Target, a DUF4259 domain-containing protein from Corynebacterium (possibly one domain of it): MGAWDDAILTEEVNVDFLDEISELDTQDILEALEDACLLVVNQDNATEDEHLNGQAAATIAAIMFGAPYSAGQVLENYPFIRELVGEGSEALRGAAAQVLEEADVEYDLEAYLEALN

Starting antibody Fv: VH: QVQLVESGGGVVRPGRSLRLSCAASGFTVSDYHMNWVRQAPGKGLEWVAYIRSEPDFTYYRDSVKGRFTISRDDSKNTLYLQMNSLRTEDTAVYYCAREEEFETLEYYSRYTIAVWGLGTTVTVSS VL: DIVMTQSPLSLSVTPGEPASISCRSSQSKPPWMYLTRLDWYLQKPGHSPQLLIYLVSNRYSGVPDRFSGSGSGTEYTLKISRVEAEDVGVYYCMQSRFTPRTFGQGTKLEIK

The two are predicted to dock like this:
């Protein structure tokens, strides 16, 4: 079992997600991350793909707020993530924390939750 | 009272330049995302360019990239569209348009074009 | 580019009768998109466009409640429950999520 950020950010549906949002400008990327998180928070019957996108968005948000990362290749492939550091809104912080708190995964997410707190 | 008034349109030959101005009143231009949208005679609406309030990044439709420049002058509260190397297919009424922020959740907002100017006509013909 | 396809392109309506205009997006709603940037505009004859509906279903300030918007995925609809003479003009949908921002080709509404 590898690191969480590497596991969630390399899921096929999340590679598609990262590829799609990387073409947006910074404001639109921030809105996409918020959307992905809020969809999961606000919908009782989100699909598996929606959950995976939400978890990826929440993990990126945690990194933006100072969480450690070990997915070095992902950050090299998606350099826009580094440019988002310090740009997150309080809405994104709160939604991301809720997504990760509710995630039913076998990884220890405490470092990400602490960064979002 | 929020208002947008375009000027600077005219009749020019292909290859020439024009600069459109959009004088804003009732608000500060630099606080809003601003757009240019055009409409060829008898045709539908076509988005041309967009400038963000912060940071003031600019975006263009492909057919005008490298020829058109959107900008603003905060001291004059005016948005501009510099149009170089004009082509006959650029013939249109050009509208300046301001986005408004809409809060759809108690702490979540999005932006939509809501306020339109009166339009100014650009005719490019040989 | 995201193509927005409107249907019908023209309609004539008897005053007081309903009207319905559809707008189809060339791109499916991605799984991350919660709020769809799909808006509706009316351009009355001789006037600038005006916002009617934002984010699929929200009426802009001052827009009568006979106008409503709905849709999801690739298909969006503007409905007018009882058409009035003042509703004459060309209706456009627009997506603003992806660059370039794109309008539908327009639907001309006339009174029969």
């Amino acid at each position: 079992m590898g690191a969480w950020d590497d596991a969630i950010l390399t899921e096929e549906v999340n590679v598609d997600f990262l590829d799609e949002i990387s073409e947006l400008d910074t404001q639109d990327i921030l809105e996409a991350l918020e959307d992905a998180c809020l969809l999961v928070v606000n919908q009782d019957n989100a699909t598996e793909d929606e959950h995976l996108n939400g978890q990826a968005a929440a993990t990126i948000a945690a990194i933006m707020f100072g969480a450690p990362y070990s997915a070095g290749q992902v950050l090299e492939n998606y350099p826009f993530i580094r440019e988002l550091v310090g740009e997150g809104s309080e809405a994104l912080r709160g939604a991301a924390a809720q997504v990760l708190e509710e995630a039913d995964v076998e990884y220890d997410l405490e470092a990400y939750l602490e960064a979002l707190n | 009272q929020v208002q947008l008034v375009e000027s600077g349109g005219g009749v020019v030959r292909p290859g020439r330049s024009l600069r459109l101005s959009c004088a804003a009143s009732g608000f500060t231009v630099s606080d809003y995302h601003m757009n240019w949208v055009r409409q060829a005679p008898g045709k539908g609406l076509e988005w041309v360019a967009y400038i963000r309030s912060e940071p003031d990044f600019t975006y263009y439709r492909d057919s005008v990239k490298g020829r058109f420049t959107i900008s603003r002058d905060d001291s004059k509260n005016t948005l501009y569209l510099q149009m170089n190397s004009l082509r006959t297919e650029d013939t249109a009424v050009y509208y300046c348009a301001r986005e408004e922020e809409f809060e759809t959740l108690e702490y979540y907002s999005r932006y939509t074009i809501a306020v339109w100017g009166l339009g100014t006509t650009v005719t490019v013909s040989s | 580019d995201i193509v927005m396809t409107q249907s019908p392109l023209s309609l004539s309506v008897t005053p007081g009768e309903p009207a319905s205009i559809s707008c189809r997006s060339s791109q499916s709603k991605p799984p991350w998109m919660y709020l769809t940037r799909l808006d509706w505009y009316l351009q009355k004859p001789g006037h600038s466009p005006q916002l009617l509906i934002y984010l699929v279903s929200n009426r802009y300030s001052g827009v009568p409640d006979r106008f409503s918007g709905s849709g999801s995925g690739t298909e969006y609809t503007l409905k007018i429950s009882r058409v009035e003479a003042e509703d004459v003009g060309v209706y456009y949908c627009m997506q603003s999520r992806f660059t370039p921002r794109t309008f539908g080709q327009g639907t001309k509404l006339e009174i029969k």

The site was a mostly helical, strongly acidic face of the target, where Glu20, Asp25, Asp28, Glu31, Glu34 and Asp35 lay alongside the nonpolar Phe17, Ile21, Leu24, Leu38 and Leu39. The antibody met it with CDR-H2, CDR-H3, CDR-L1 and CDR-L3. Residue numbers run sequentially along each chain and follow no antibody scheme. All structures and effects on binding are a prediction model's estimates, presumably reasonable but never measured.

Heavy-chain Y107I replaced a CDR-H3 tyrosine that only grazed target Ala91. Predicted affinity decreased sharply from that of the starting sequence, which remained the working design. The model could not place the mutant reliably. So faint a contact did not explain the loss; perhaps the ring supported the loop's shape in a way that a β-branched isoleucine could not.

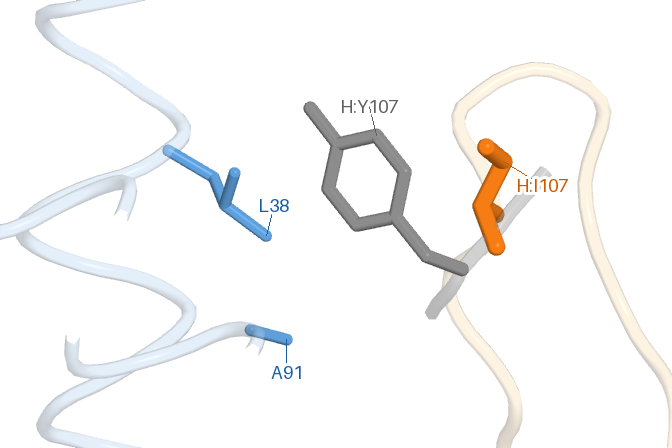
Heavy-chain Y107I laid onto the earlier pose, with the old side chain in gray, the new one in orange, and target Leu38 and Ala91 in blue. Dashes in these pictures mark polar contacts in a single prediction; some don't hold up in repeat predictions, and the text doesn't count them.

Heavy-chain R110N removed a CDR-H3 arginine that formed salt bridges with target Glu31 and Asp35, lay against Glu31 and hydrogen-bonded to its backbone. By the model, the mutant was about as likely to bind as the working design, and it was not adopted. Asn110 made no lasting contact, and the antibody shifted. Heavy-chain Arg52 lost its bridges to target Asp25 and Asp28, and heavy-chain Tyr59 its hydrogen bond to Asp25. Both engaged target Gln27 in new ways, while heavy-chain Phe57 reached target Glu87. These contacts may have offset the losses.

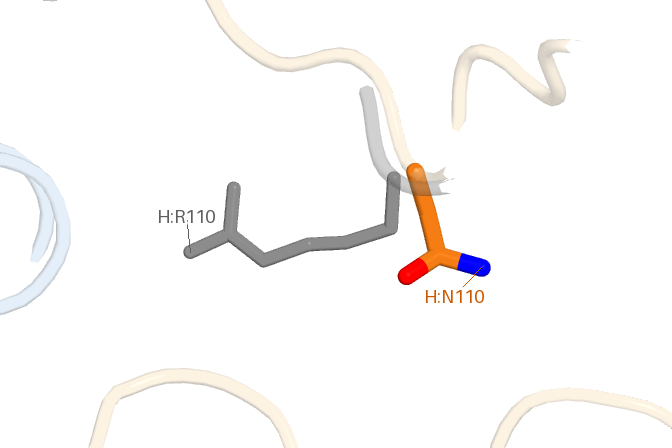
Heavy-chain R110N, with the old binder laid onto the new pose and no target residue near enough to draw.

In heavy-chain Y108H, the CDR-H3 tyrosine being replaced had rested against target Glu34 and Leu38 and hydrogen-bonded to Asp35. Predicted affinity decreased, and Tyr108 stayed. No dependable pose emerged for the mutant. Histidine, shorter and more polar, probably could not both cover the leucine and reach the aspartate.

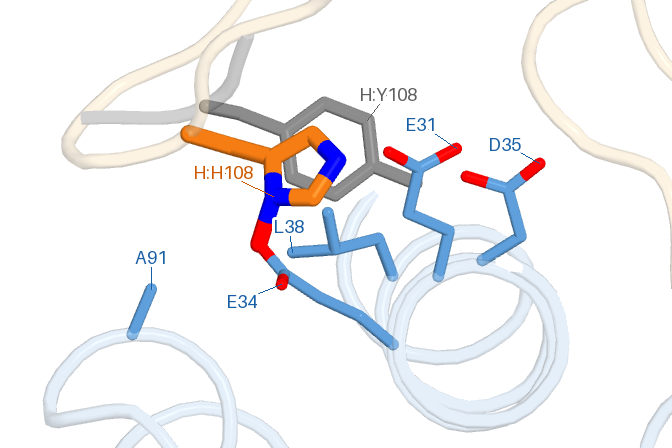
Heavy-chain Y108H with target Glu31, Glu34, Asp35, Leu38 and Ala91.

Light-chain P31Q changed a CDR-L1 proline that sat against target Asp49 and Glu50. The model judged this mutant far less likely to bind and found no convincing placement for it. Proline restricts the backbone, so a flexible glutamine may have loosened the turn that presented neighboring light-chain Trp32 to the target.

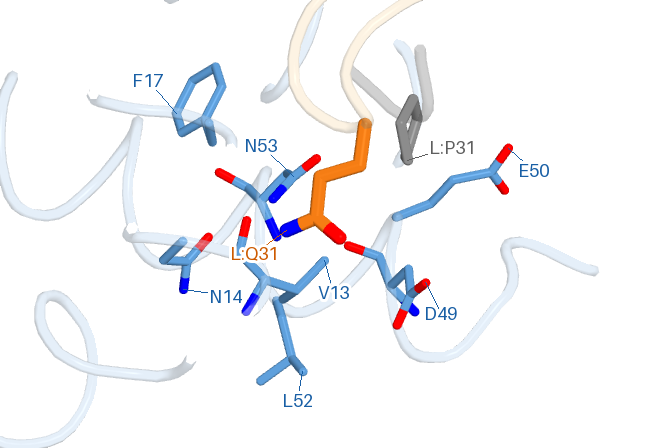
Light-chain P31Q laid onto the earlier pose, among target residues including Phe17, Asp49, Glu50 and Asn53.

Heavy-chain S109Y put a large aromatic ring in place of a CDR-H3 serine that had no consistent contact with the target. Predicted affinity increased greatly, and the mutant became the working design. Tyr109 itself only brushed target Glu31. Next to it, heavy-chain Tyr108 gained a hydrogen bond to the backbone of target Ala91, while heavy-chain Arg110 lost its bridge to target Glu31 and light-chain Tyr34 its packing against target Asn42. These changes hardly accounted for so large a gain. The ring may have braced CDR-H3 in a shape suited to the site.

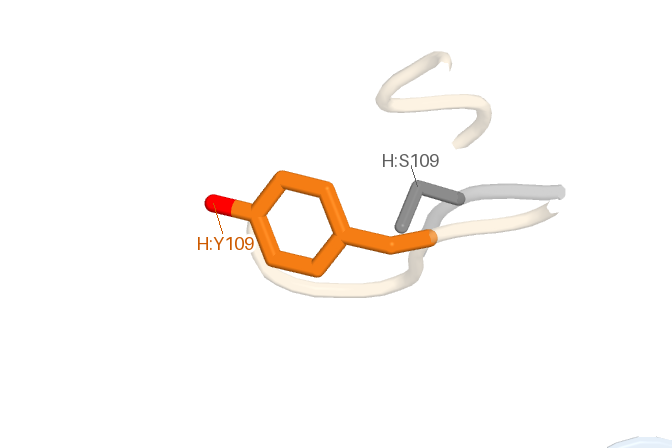
Heavy-chain S109Y, with no target residue close enough to be drawn.

Heavy-chain Y109K exchanged that same tyrosine, with its glancing contact to target Glu31, for lysine. Predicted affinity fell steeply, so the tyrosine was retained. The mutant had no trustworthy pose. A positive charge might seem to suit an acidic surface, but this position apparently benefited from aromatic bulk, which neither serine nor lysine supplied.

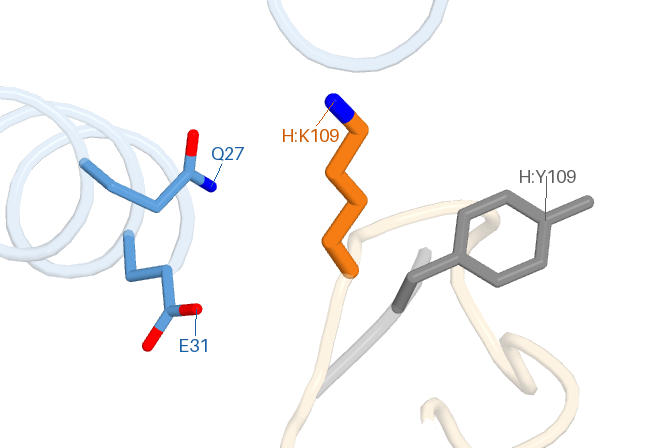
Heavy-chain Y109K laid onto the earlier pose, near target Gln27 and Glu31.

Light-chain L35N altered a CDR-L1 leucine that hydrogen-bonded to target Asp35 through its backbone. The mutant was much less likely to bind, by the model, which could not settle on a complex. Asparagine has the same backbone groups, so the bond alone was no explanation. The nonpolar side chain may have held the loop where that bond could form.

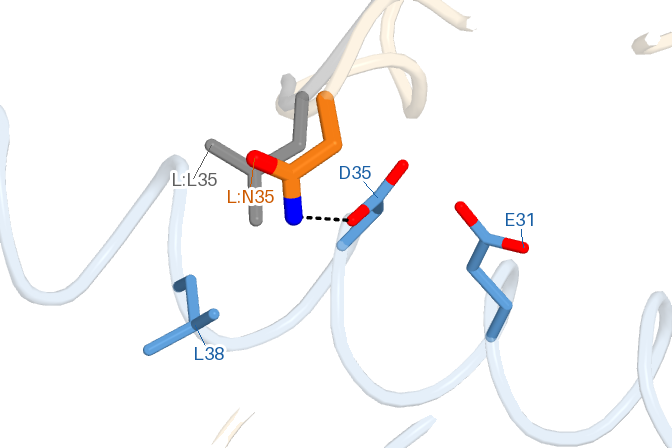
Light-chain L35N with target Glu31, Asp35 and Leu38.

Heavy-chain Y50H shortened a CDR-H2 aromatic residue that was just within reach of target Asp25. Predicted affinity decreased, and the mutation was dropped. His50 touched Asp25 just as lightly, and light-chain Arg97 gained packing against target Ala32. The contacts offered no clear cause, though tyrosine's longer reach may have been better suited to the aspartate.

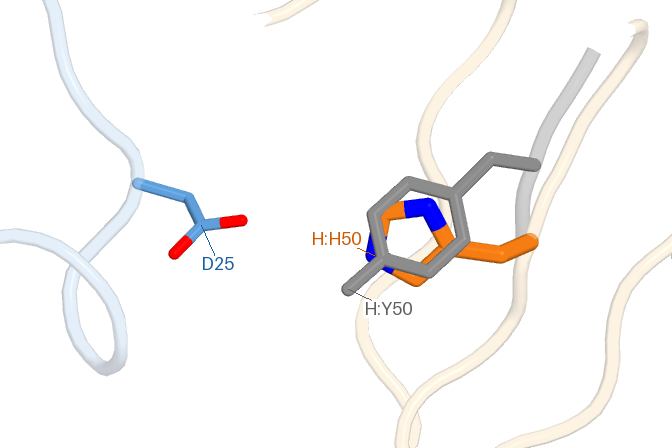
Heavy-chain Y50H beside target Asp25.

Light-chain W32N replaced a CDR-L1 tryptophan nestled among target Phe17, Glu20, Ile21, Ala32, Ala36 and Asn53. It also hydrogen-bonded to Glu20 and, backbone to backbone, to Ala36. A large decrease in predicted affinity followed, and the binding mode became uncertain. Asparagine can donate a hydrogen bond, but it presumably left most of this largely nonpolar pocket empty.

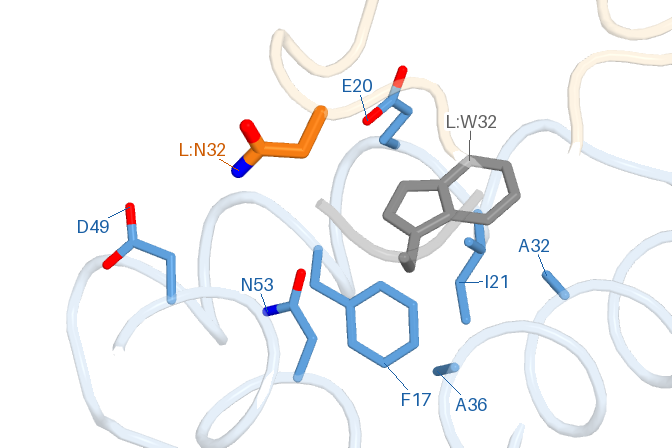
Light-chain W32N laid onto the earlier pose, with target residues including Phe17, Glu20, Ile21, Ala32 and Ala36.

Heavy-chain H33N changed a CDR-H1 histidine that made no persistent contact with the target. The model rated the mutant more likely to bind, and it became the working design, carrying S109Y as well. Asn33 skimmed target Gln27, which also gained a hydrogen bond from heavy-chain Arg52 and packing from heavy-chain Tyr111. Heavy-chain Arg110 recovered its bridge to target Glu31. The smaller side chain may have let its neighbors close in around Gln27.

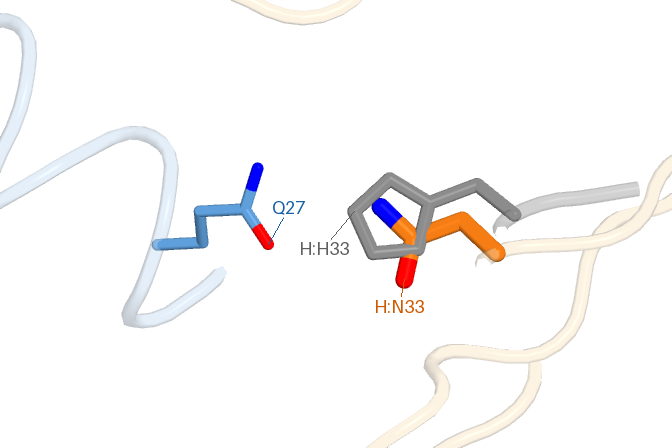
Heavy-chain H33N beside target Gln27.

Light-chain W32H put a smaller aromatic ring in place of the tryptophan that filled the pocket by target Phe17, Ile21 and Ala36 and hydrogen-bonded to Glu20. Predicted affinity dropped far below that of the working design. No reliable complex was obtained. Like asparagine, histidine offered a hydrogen-bond donor without the broad nonpolar face of an indole, which suggested that the pocket needed that face.

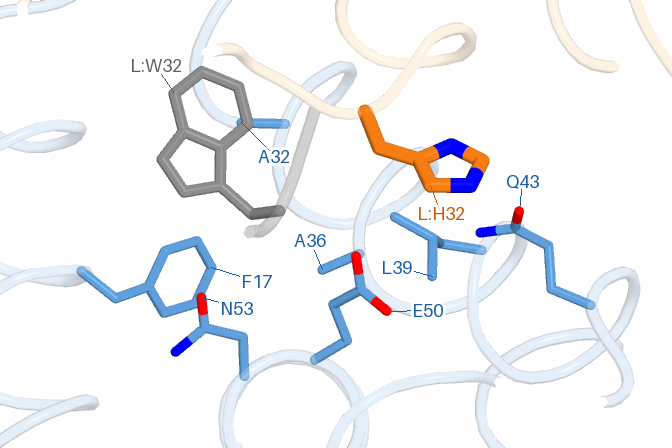
Light-chain W32H laid onto the earlier pose, with target residues including Phe17, Ala32, Ala36, Leu39 and Asn53.

Light-chain Y34L removed a CDR-L1 ring that then lay across target Asp35, Leu38, Leu39 and Gln43, on a residue whose backbone hydrogen-bonded to Asp35. By the model, binding became far less likely, and the mutant could not be positioned with confidence. Leucine was still hydrophobic, but it probably lacked the length and flat surface to cover this stretch of helix.

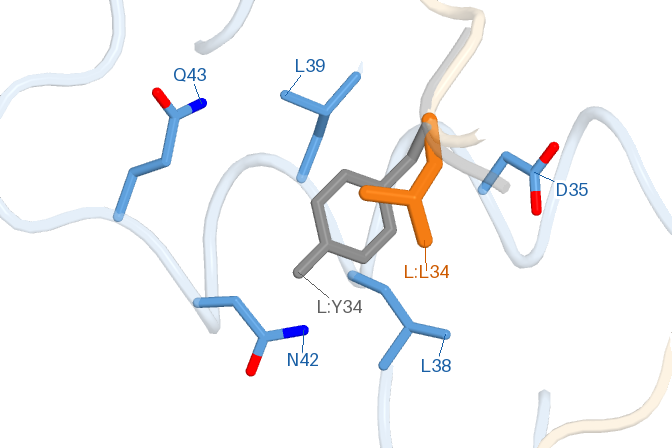
Light-chain Y34L with target Asp35, Leu38, Leu39, Asn42 and Gln43.

Light-chain R37K swapped one positive residue for another in CDR-L1, where the arginine formed salt bridges with target Asp28 and Glu31. Predicted affinity increased, and the mutation joined heavy-chain S109Y and H33N in the working design. Lys37 kept both bridges. Elsewhere, heavy-chain Arg52 lost its hydrogen bond to target Gln27, and light-chain Arg97 lost a bridge to target Asp35. The gain was not evident from the contacts; the slimmer lysine may have fitted more easily between the two carboxylates.

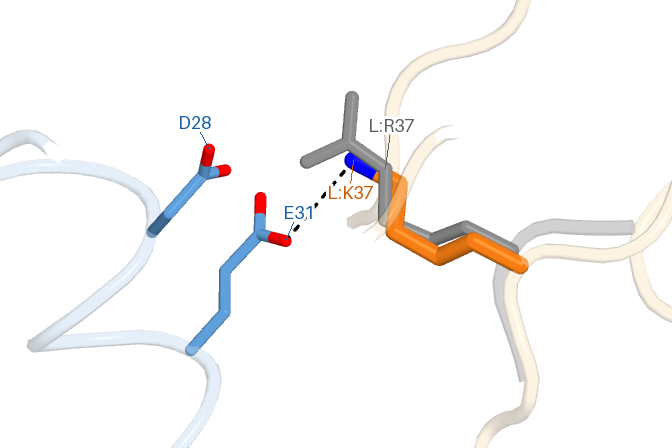
Light-chain R37K with target Asp28 and Glu31.

Light-chain Q27N took one methylene out of a CDR-L1 glutamine that hydrogen-bonded to target Glu20. The result was a steep decrease in predicted affinity, with no well-defined pose. The shorter amide may have fallen short of the glutamate, although one hydrogen bond seemed too little to explain the whole effect.

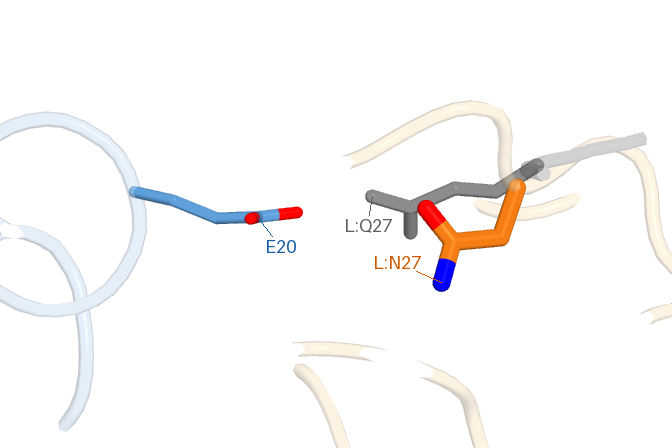
Light-chain Q27N laid onto the earlier pose, beside target Glu20.

Light-chain Y34W enlarged the tyrosine that now covered target Asp35, Leu38, Leu39 and Asn42 and still made its backbone bond to Asp35. The model found the mutant much less likely to bind and gave it no secure placement. Since leucine had also fared badly, neither hydrophobicity nor aromaticity seemed sufficient, and tyrosine's particular size and shape probably mattered.

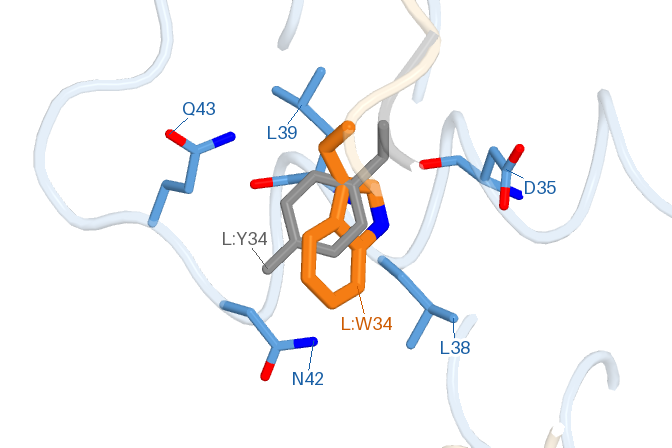
Light-chain Y34W with target Asp35, Leu38, Leu39, Asn42 and Gln43.

Light-chain M33F replaced a CDR-L1 methionine that had only marginal contact with target Asp35 and Leu39. Predicted affinity decreased greatly, and the arrangement of the complex was left unresolved. Those light contacts explained little. A rigid ring between light-chain Trp32 and Tyr34 may have crowded a loop that accommodated the pliable methionine.

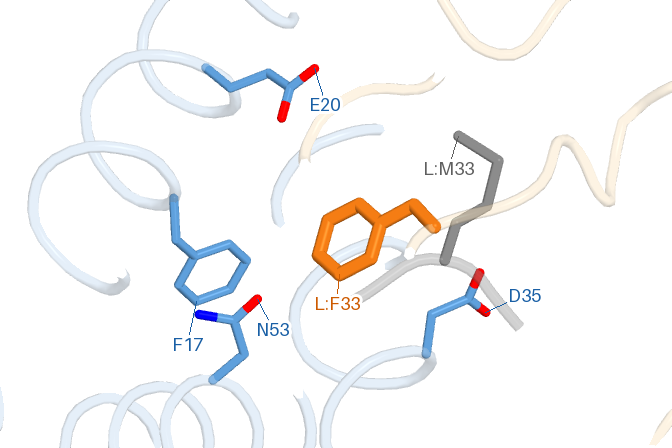
Light-chain M33F laid onto the earlier pose, with target Phe17, Glu20, Asp35 and Asn53.

Heavy-chain R52T substituted a short, neutral residue for the CDR-H2 arginine that formed a salt bridge with target Asp25 and leaned on target Gln27. The mutant was less likely to bind, by the model, and was set aside. Thr52 scarcely reached Asp25. Heavy-chain Asn33 gained a hydrogen bond to target Gln27, but light-chain Gln27 lost its bond to target Glu20, and light-chain Tyr34 its packing against target Asn42. Losing the charge pair was the likeliest cause, perhaps with some loosening across the interface.

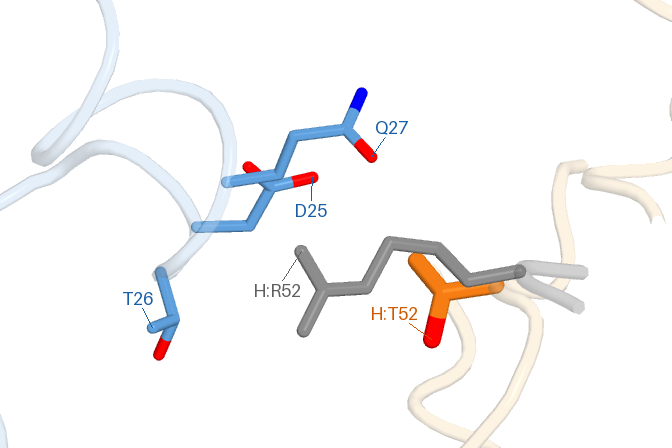
Heavy-chain R52T with target Asp25, Thr26 and Gln27.

The best design of the series carried heavy-chain H33N and S109Y and light-chain R37K. Its predicted affinity was far above that of the start, and its interface was modelled with confidence.

Final antibody Fv: VH: QVQLVESGGGVVRPGRSLRLSCAASGFTVSDYNMNWVRQAPGKGLEWVAYIRSEPDFTYYRDSVKGRFTISRDDSKNTLYLQMNSLRTEDTAVYYCAREEEFETLEYYYRYTIAVWGLGTTVTVSS VL: DIVMTQSPLSLSVTPGEPASISCRSSQSKPPWMYLTKLDWYLQKPGHSPQLLIYLVSNRYSGVPDRFSGSGSGTEYTLKISRVEAEDVGVYYCMQSRFTPRTFGQGTKLEIK

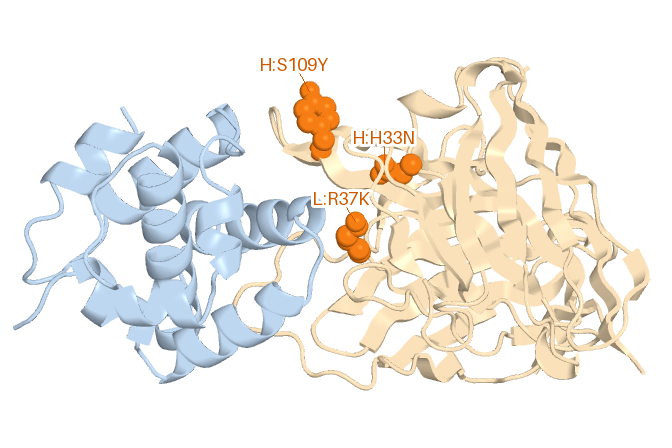
The whole final complex, with the target in pale blue, the binder in pale orange and the side chains that differ from the start as orange spheres.

Overall, the predictions favored a binder with closely fitted aromatic residues on the target's nonpolar patches. CDR-L1 carried much of this, with light-chain Trp32 in the pocket by target Phe17 and Ile21, and light-chain Tyr34 over target Leu38 and Leu39. Around them, the model preferred a rigid proline at light-chain position 31, a flexible methionine at 33, a nonpolar leucine at 35 and the longer amide at 27. In CDR-H3 it favored tyrosines at heavy-chain positions 107, 108 and 109, although only Tyr108 made substantial contact, against target Glu34, Leu38 and Ala91.

For the acidic residues, the predictions favored well-placed positive charges: lysine at light-chain position 37 for target Asp28 and Glu31, and arginine at heavy-chain position 52 for target Asp25. Nearby they preferred heavy-chain Tyr50, which hydrogen-bonded to that aspartate in the final complex, and a small asparagine at heavy-chain position 33 beside target Gln27. Heavy-chain Arg110, despite its salt bridges, could give way to asparagine at little predicted cost, though the pose moved. The predictions argued against shrinking the interface tryptophan or tyrosines, putting larger rings at light-chain positions 33 and 34, trading the ring at heavy-chain position 109 for a charge, and assuming that a residue with little target contact was free to change.